Client: A phenylalanine sits in a loop of this site, with a glutamate and an arginine on the helix just before it. The target is the N-terminal Rossmann domain of ketol-acid reductoisomerase (KARI) from Streptococcus pneumoniae, and the binder is a nanobody.

The target sequence is: VQMEYEKDVKVAALDGKKIAVIGYGSQGHAHAQNLRDSGRDVIIGVRPGKSFDKAKEDGFDTYTVAEATKLADVIMILAPDEIQQELYEAEIAPNLEAGNAVGFAHGFNIHFEFIKVPADVDVFMCAPKGPGHLVRRTYEEGFGVPALYAVYQDATGNAKNIAMDWCKGVGAARVGLLET

The starting nanobody is: EVQLVESGGGLVQPGGSLRLSCAASGRTDNIQLMAWYRQAPGKGRELVAGITLGGSTNYADSVKGRFTISRDNAKNTLYLQMNSLRPEDTAVYYCVALEFDFLVISPDKPGYYEYWGQGTLVTVSS

Co-folded model of the target and the binder:
């Protein structure tokens, strides 16, 4: 078992990419705010309602899920697990393009048994080992929460670099990454 | 379980120095981050300094250049060297450890734990 750190994230794979965080709850706000503070170009995709309003209040360009997917190169799905399949099929899948990357932050068995991603799209995971408030708090304190990462589909040859750079952007590489 | 015991607090004159220690015991294998927090009377707890297992450090702006955090991994002991102490440094200082267990993959268990010591009082007063 080999832990990886910031020095092991050798490619700034998110440079020049537009990143959509889908969902603005516990994990969603933490990933979005940490990545924005890390200098990434972050937009939010959520359905209308309180999360939409909160994301706008926090200063993010905020769109419907479908619109955010169309605009973004990397789409991280952080909506609650129980709605992810429906949300993906209705609003994300129709708007994906070849060369996009789709990411997840939760356990592999739940997400990947229910969601099929086109073969020309990267699929990765960045799973911090803690709740969203800890992910945000530790980032602001100069640290992070360590994370598991994985590549489930590598259409572009760049999926691992994207996964690791995402983990770095949320602060996890400061404390440790583990490939699974 | 991880248990944290702080020591080294006391009364000191402004401009003086103290060294705090925090002995960690129990199952310490998965502690990835240790930190000192403090709580002044009538205020919330705030980060003073933190250190990762790999030795990376961060400090609150109010203590930079005066305080030094260090960690002896062989003894499982965290230290805070406090120099040039000021009355505003008066607080209870807490040792904190964050444990992350990558072997816990169940969605029903968090795989992380936050441990706090009992605290040690530092009073800076003439």
């Amino acid at each position: 078992v080999q832990m990886e750190y910031e020095k092991d994230v050798k490619v700034a794979a998110l440079d020049g990419k537009k990143i959509a965080v889908i969902g603005y709850g516990s994990q969603g706000h933490a990933h979005a705010q940490n990545l924005r503070d890390s200098g990434r170009d972050v937009i939010i995709g959520v359905r209308p309602g309180k999360s939409f309003d909160k994301a706008k209040e926090d200063g993010f360009d905020t769109y419907t899920v479908a619109e955010a997917t169309k605009l973004a190169d990397v789409i991280m799905i952080l909506a609650p697990d129980e709605i992810q399949q429906e949300l993906y099929e209705a609003e994300i899948a129709p708007n994906l393009e070849a060369g996009n990357a789709v990411g997840f932050a939760h356990g592999f068995n739940i997400h990947f048994e229910f969601i099929k991603v086109p073969a020309d799209v990267d699929v990765f995971m960045c799973a911090p080992k803690g709740p969203g408030h800890l992910v945000r708090r530790t980032y602001e304190e100069g640290f992070g929460v360590p994370a598991l990462y994985a590549v489930y589909q590598d259409a572009t040859g760049n999926a691992k670099n994207i996964a690791m750079d995402w983990c770095k952007g949320v602060g996890a590489a400061r404390v440790g990454l583990l490939e699974t | 379980e991880v248990q944290l015991v702080e020591s080294g607090g006391g009364l000191v004159q402004p401009g003086g120095s103290l060294r705090l220690s925090c002995a960690a015991s129990g199952r310490t294998d998965n502690i990835q981050l240790m930190a000192w927090y403090r709580q002044a009377p009538g205020k919330g707890r705030e980060l003073v300094a933190g250190i990762t297992l790999g030795g990376s450090t961060n400090y609150a702006d109010s203590v930079k250049g005066r305080f030094t955090i260090s960690r002896d991994n062989a003894k499982n002991t965290l230290y805070l060297q406090m120099n040039s102490l000021r009355p505003e440094d008066t607080a209870v200082y807490y040792c904190v450890a964050l444990e992350f267990d990558f072997l816990v993959i169940s969605p029903d268990k968090p795989g992380y734990y936050e441990y706090w010591g009992q605290g040690t009082l530092v009073t800076v007063s003439s």

How do they meet?

Consultant: Every structure and outcome here is computed, with nothing measured. Numbering runs sequentially along each chain, without an antibody scheme.

That phenylalanine is target F143, and binder L33, T52 and N58 lie against it. Binder Y37 hydrogen-bonds to target R137 and E141, and binder E114 forms a salt bridge with R137. From CDR3, F100 and F102 cover a patch around target K129 and P146. Each trial is compared with the best design so far, the reference.

Client: The first trial makes two CDR2 mutations, T52Y and N58Q. What happens?

Consultant: Predicted affinity is far lower, so the start remains the reference. Both original residues touch target F143, and N58 also hydrogen-bonds to the target's E141 backbone. The mutant cannot be placed reliably on the target. Crowding by the larger side chains is plausible, but neither mutation can be singled out.

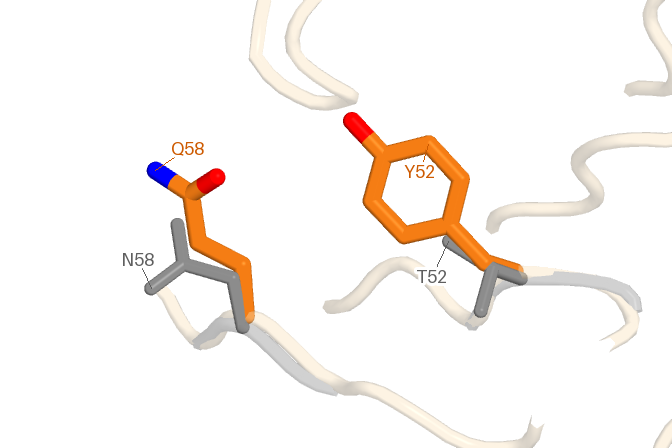
Binder T52Y and N58Q, with the old binder overlaid on the new pose, old side chains gray and new ones orange; target residues, blue in other close-ups, are too distant to appear. Dashes in these pictures mark polar contacts in a single prediction; the description keeps to bonds found in a majority of the models.

Client: What about S56Y, also in CDR2?

Consultant: It ranks slightly higher and becomes the reference. Serine only grazes target F143, whereas tyrosine rests against target F143 and R174 and hydrogen-bonds to the G142 backbone. The ring probably supplies reach and surface that serine lacks.

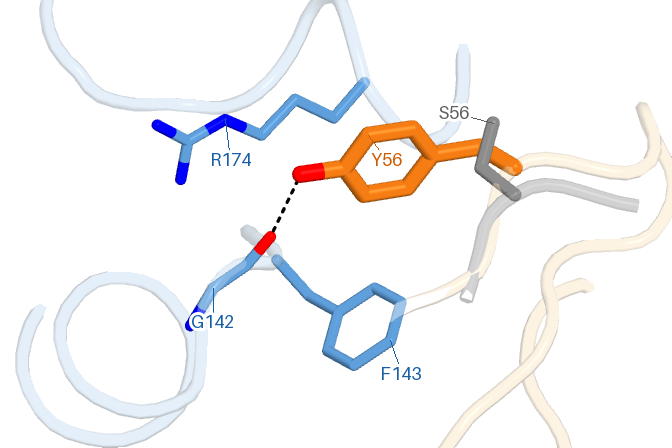
Binder S56Y with target G142, F143 and R174.

Client: How do L98F and I105E fare together in CDR3?

Consultant: The pair comes out ahead in the prediction, and both are carried forward. Position 98 trades a faint contact with target T138 for one with R137. I105 has no lasting contact, while glutamate brushes target H106 and K129. Binder L47 also gains contact with target F143. These modest changes don't reveal which mutation is responsible.

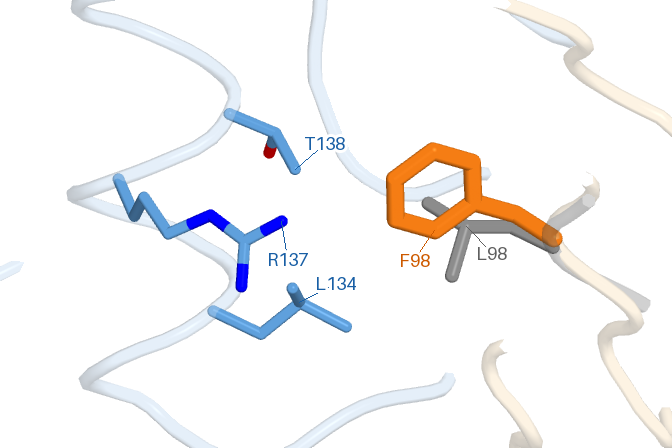
Binder L98F with target L134, R137 and T138.

Client: And F98Y with F102L, in the same loop?

Consultant: The ranking is about level, so the reference stays. Y98 adds a hydrogen bond to target R137. L102 keeps most of the phenylalanine's partners but loses target L148. Elsewhere, binder L103 reaches target L178 and binder L47 leaves target F143. Gains and losses may cancel.

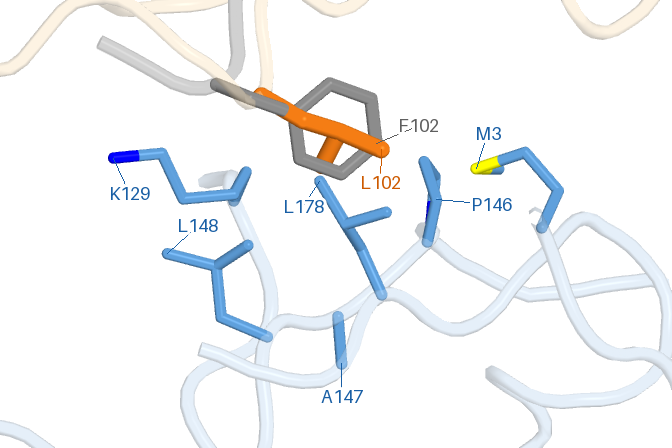
Binder F102L with target M3, K129, P146, A147, L148 and L178.

Client: What does Q32L do in CDR1?

Consultant: It is expected to help slightly, and it joins the reference. Glutamine hardly reaches target V175, while leucine settles against target M3 and P146. Those nonpolar side chains likely suit a hydrocarbon neighbor better than an amide.

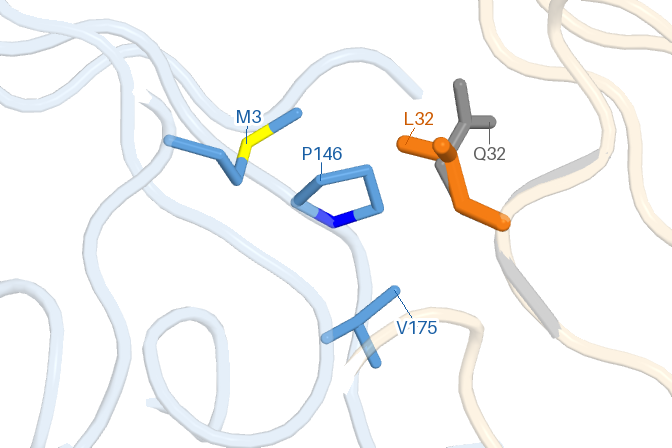
Binder Q32L with target M3, P146 and V175.

Client: Suppose CDR2 takes G50W.

Consultant: That is computed to be strongly unfavorable and is not kept. Glycine just skims target F143. Tryptophan contacts target G142, F143, R174 and V175, but binder T52 leaves F143, and the hydrogen bonds from binder Y37 to target R137 and binder Y56 to target G142 disappear. Binder R45 also ends up near the like charge of R137. The bulky ring seems to make its contacts by displacing the surrounding interface.

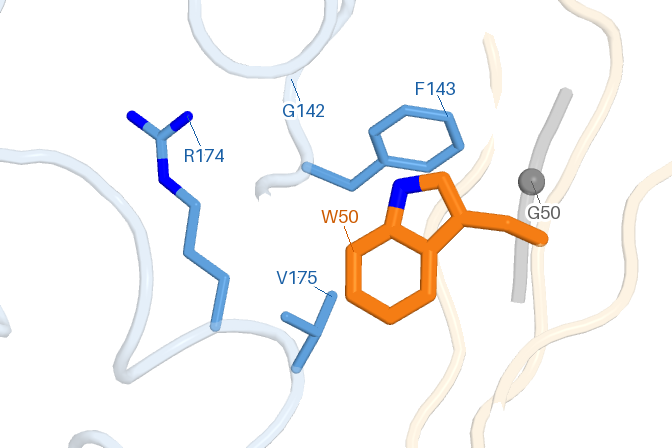
Binder G50W with target G142, F143, R174 and V175.

Client: How about N30G in CDR1?

Consultant: Predicted affinity is essentially unchanged, and the reference holds. Neither residue engages the target steadily, which may explain the indifference, although binder F102 loses its contact with target A147.

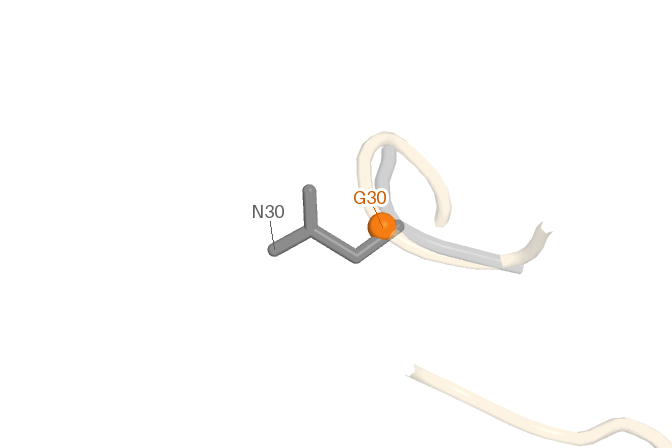
Binder N30G, with no target residue near enough to draw.

Client: What comes of L103F and V104A in CDR3?

Consultant: They rank about even with the reference and are left out. Unlike leucine, F103 lies against the target, at V1 and L178. Position 104 loses its backbone hydrogen bond to target K129, and binder Y37, L47 and F100 lose contact with target R137, F143 and K129, respectively. The new packing may only offset those losses.

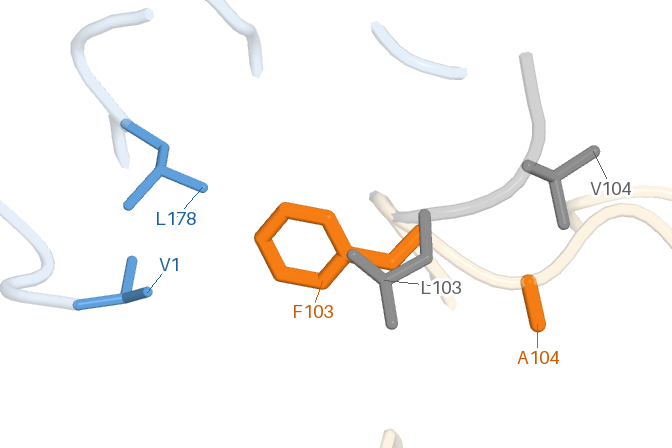
Binder L103F and V104A with target V1 and L178.

Client: This trial pairs I31V in CDR1 with D108P in CDR3. Where does it land?

Consultant: The prediction is roughly a tie, so neither is adopted. Neither position has a steady target partner before or after. Contacts shift elsewhere, with binder F98 meeting target L134 and binder F100 leaving target K129, for example, but with no clear net effect.

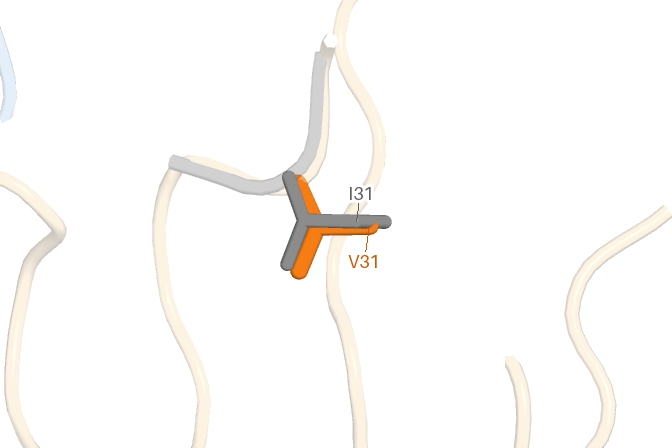
Binder I31V, with no target residue within drawing range.

Client: What happens with L32N in CDR1?

Consultant: It ranks lower, so leucine stays. Asparagine hydrogen-bonds to the backbone of target V175 but gives up the packing on M3 and P146. Binder Y112 gains target G130, while binder F100 loses target K129. Since both glutamine and asparagine trail leucine, nonpolar contact appears to be worth more here than a hydrogen bond.

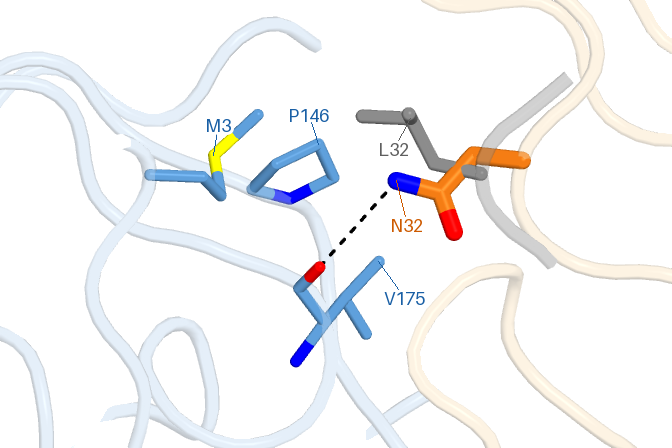
Binder L32N with target M3, P146 and V175.

Client: And T57M in CDR2?

Consultant: It is computed to be about neutral and is not retained. Threonine has only a glancing contact with target F143, and methionine finds no steady partner. Binder P107 picks up target H106, to no evident benefit.

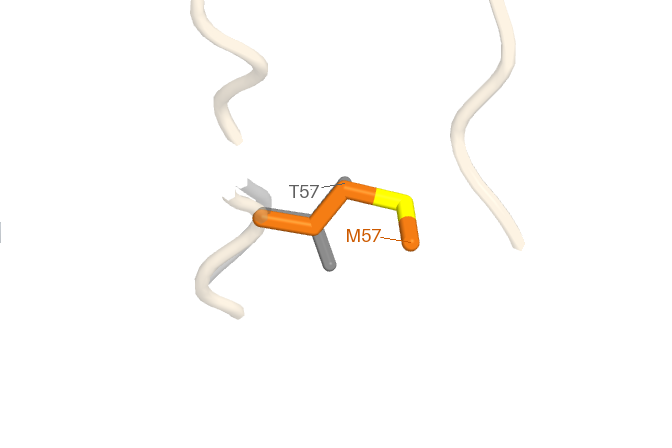
Binder T57M, with no target residue close enough to show.

Client: What if L32N is combined with the CDR3 reversion F98L?

Consultant: That comes out far behind in the prediction, and the reference stands. N32 only brushes target M3, P146 and V175. Position 98 exchanges light contacts with target L134 and R137 for light ones with R137 and T138. Binder Y37 loses its bond to target R137, and binder L47 leaves target F143. The drop exceeds that of L32N alone, suggesting that the ring at 98 matters, though its own contacts hardly explain why.

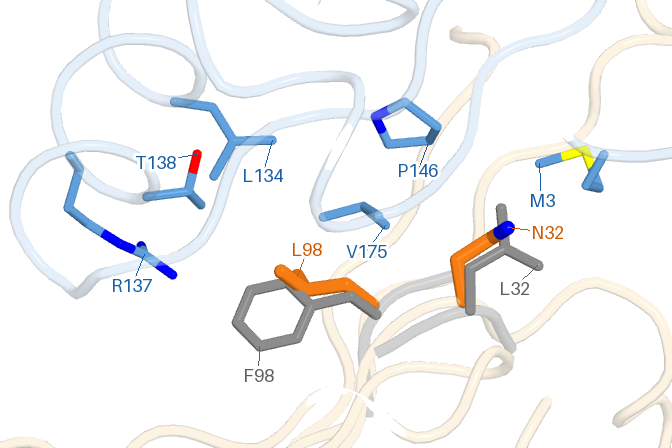
Binder L32N and F98L with target M3, L134, R137, T138, P146 and V175.

Client: How does E105F in CDR3 compare?

Consultant: Predicted affinity hardly moves, so E105 remains. In this reference the glutamate has no persistent contact. Phenylalanine grazes target K129 and L148, while binder L32 and F102 lose target M3. A negative charge at 105 therefore looks dispensable.

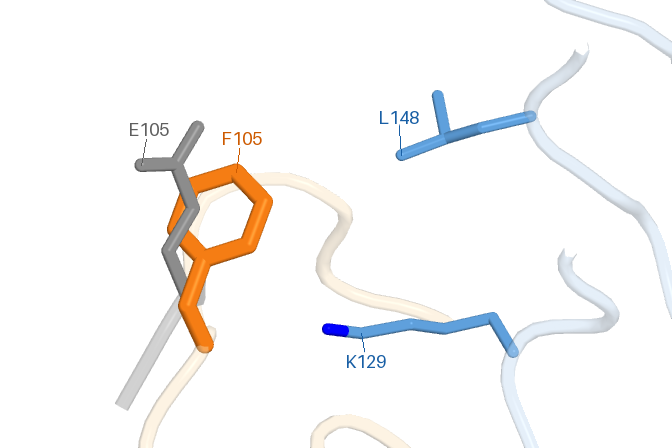
Binder E105F with target K129 and L148.

Client: And G111Q, further along CDR3?

Consultant: It ranks about the same and is not carried forward. Glutamine leans on target K129, which glycine scarcely reaches. Among other shifts, binder Y56 leaves target G142 and F143 and meets target Y5. The contacts seem to be redistributed without an overall gain.

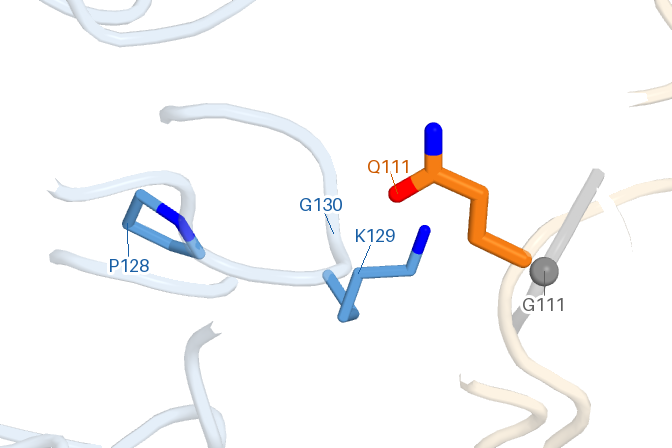
Binder G111Q with target P128, K129 and G130.

Client: What about Y56Q in CDR2 together with E114Q in CDR3?

Consultant: Together they are expected to hurt greatly, and both are dropped. Q56 touches target Y5 in place of G142, F143 and R174. Uncharged Q114 loses the salt bridge to target R137 and merely skims L134. Binder Y37 also lets go of R137, and binder T52 moves from target F143 to Y5. Two parts of the interface are disturbed at once, so the salt bridge's own share is unknown.

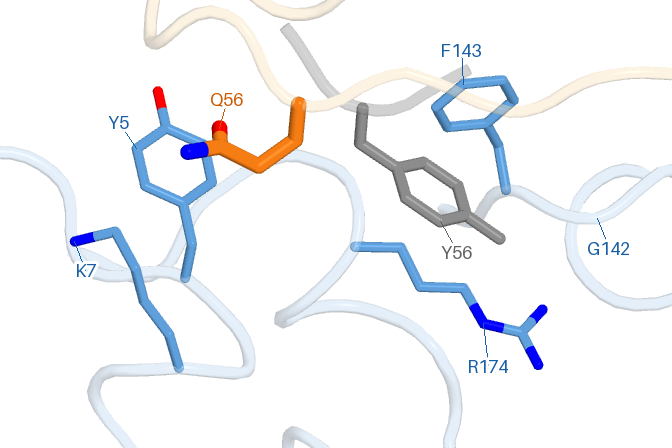
Binder Y56Q with target Y5, K7, G142, F143 and R174.

Client: How does N58M do in CDR2?

Consultant: Predicted affinity is lower, so N58 is retained. Methionine lies along target E141, G142 and F143, but the hydrogen bond to the E141 backbone is gone. Binder Y37, F100 and F102 also lose target R137, K129 and M3, respectively. The short amide may position the binder in a way that packing alone cannot.

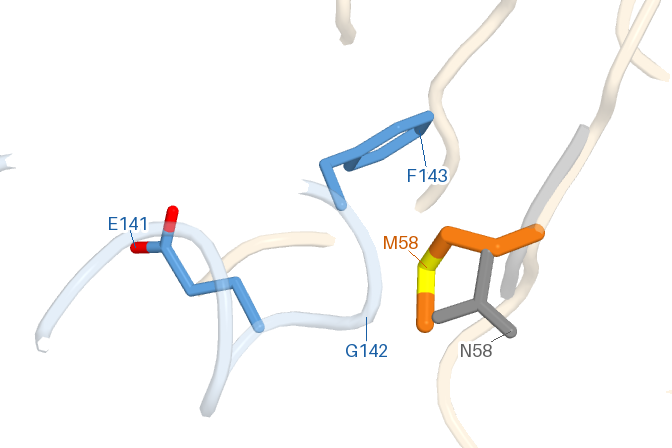
Binder N58M with target E141, G142 and F143.

Client: And G50W with N58L, both in CDR2?

Consultant: This design ranks far lower, leaving the reference in place. The original residues meet target F143, with N58 also bonded to target E141, but the mutant has no dependable modelled placement from which to read contacts. G50W is already strongly unfavorable alone in the prediction, so leucine's effect can't be separated.

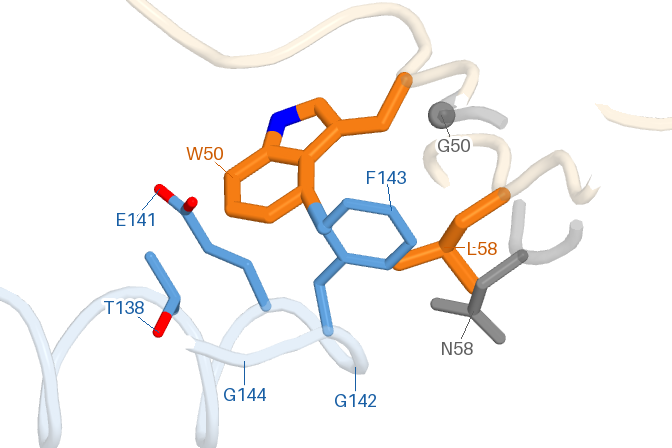
Binder N58L and G50W with target T138, E141, G142, F143 and G144.

Client: What does Y56K do in that loop?

Consultant: It is computed to be unfavorable, and tyrosine stays. Lysine still contacts target R174 but loses F143 and the G142 hydrogen bond. Binder L32, Y37 and L47 lose contacts too, and binder R45 approaches the similarly charged target R137. Repulsion from R174 may contribute, but serine also trails tyrosine, which points to the value of the ring and its hydrogen bond.

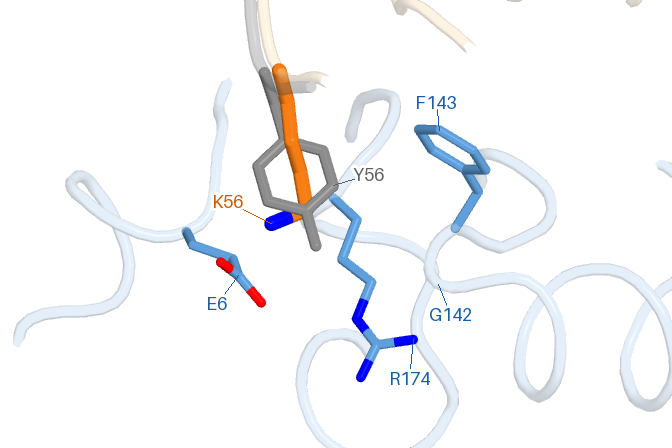
Binder Y56K with target E6, G142, F143 and R174.

Client: Which design is best overall?

Consultant: The one carrying Q32L, S56Y, L98F and I105E. It ranks far higher than the start, and its interface is predicted with confidence.

Its sequence is: EVQLVESGGGLVQPGGSLRLSCAASGRTDNILLMAWYRQAPGKGRELVAGITLGGYTNYADSVKGRFTISRDNAKNTLYLQMNSLRPEDTAVYYCVAFEFDFLVESPDKPGYYEYWGQGTLVTVSS

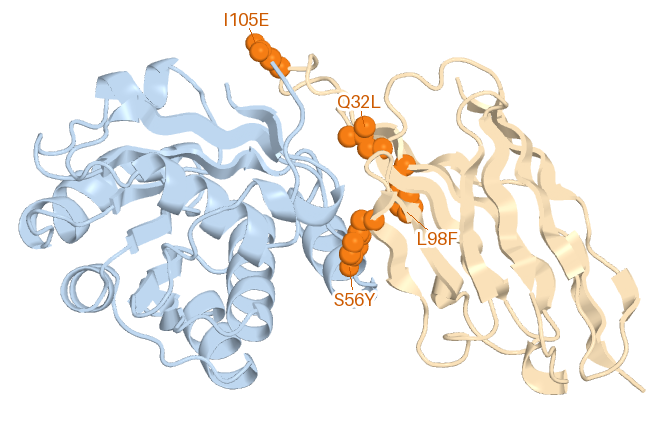
The whole final complex, with the target pale blue, the binder pale orange and side chains that differ from the start as orange spheres.

Client: So what does this target want from a binder?

Consultant: The predictions favor surrounding target F143 with binder L33, L47, T52, Y56 and N58, with the tyrosine and asparagine also hydrogen-bonding to the neighboring target backbone. They favor nonpolar leucine at binder 32, against target M3 and P146, and probably an aromatic ring at binder 98.

The best model also keeps binder Y37 and E114 as polar partners for target R137, and binder F100 and F102 as hydrophobic cover around target P146, though no trial isolates these residues. Binder positions 30, 31, 57, 105, 108 and 111 appear tolerant of the mutations tried.

The predictions disfavor tryptophan at binder 50, an amide at 32, lysine at 56 and methionine at 58, along with the pairs T52Y with N58Q and Y56Q with E114Q. Above all, they argue against adding contact at the expense of the close fit and backbone hydrogen bonds around target F143.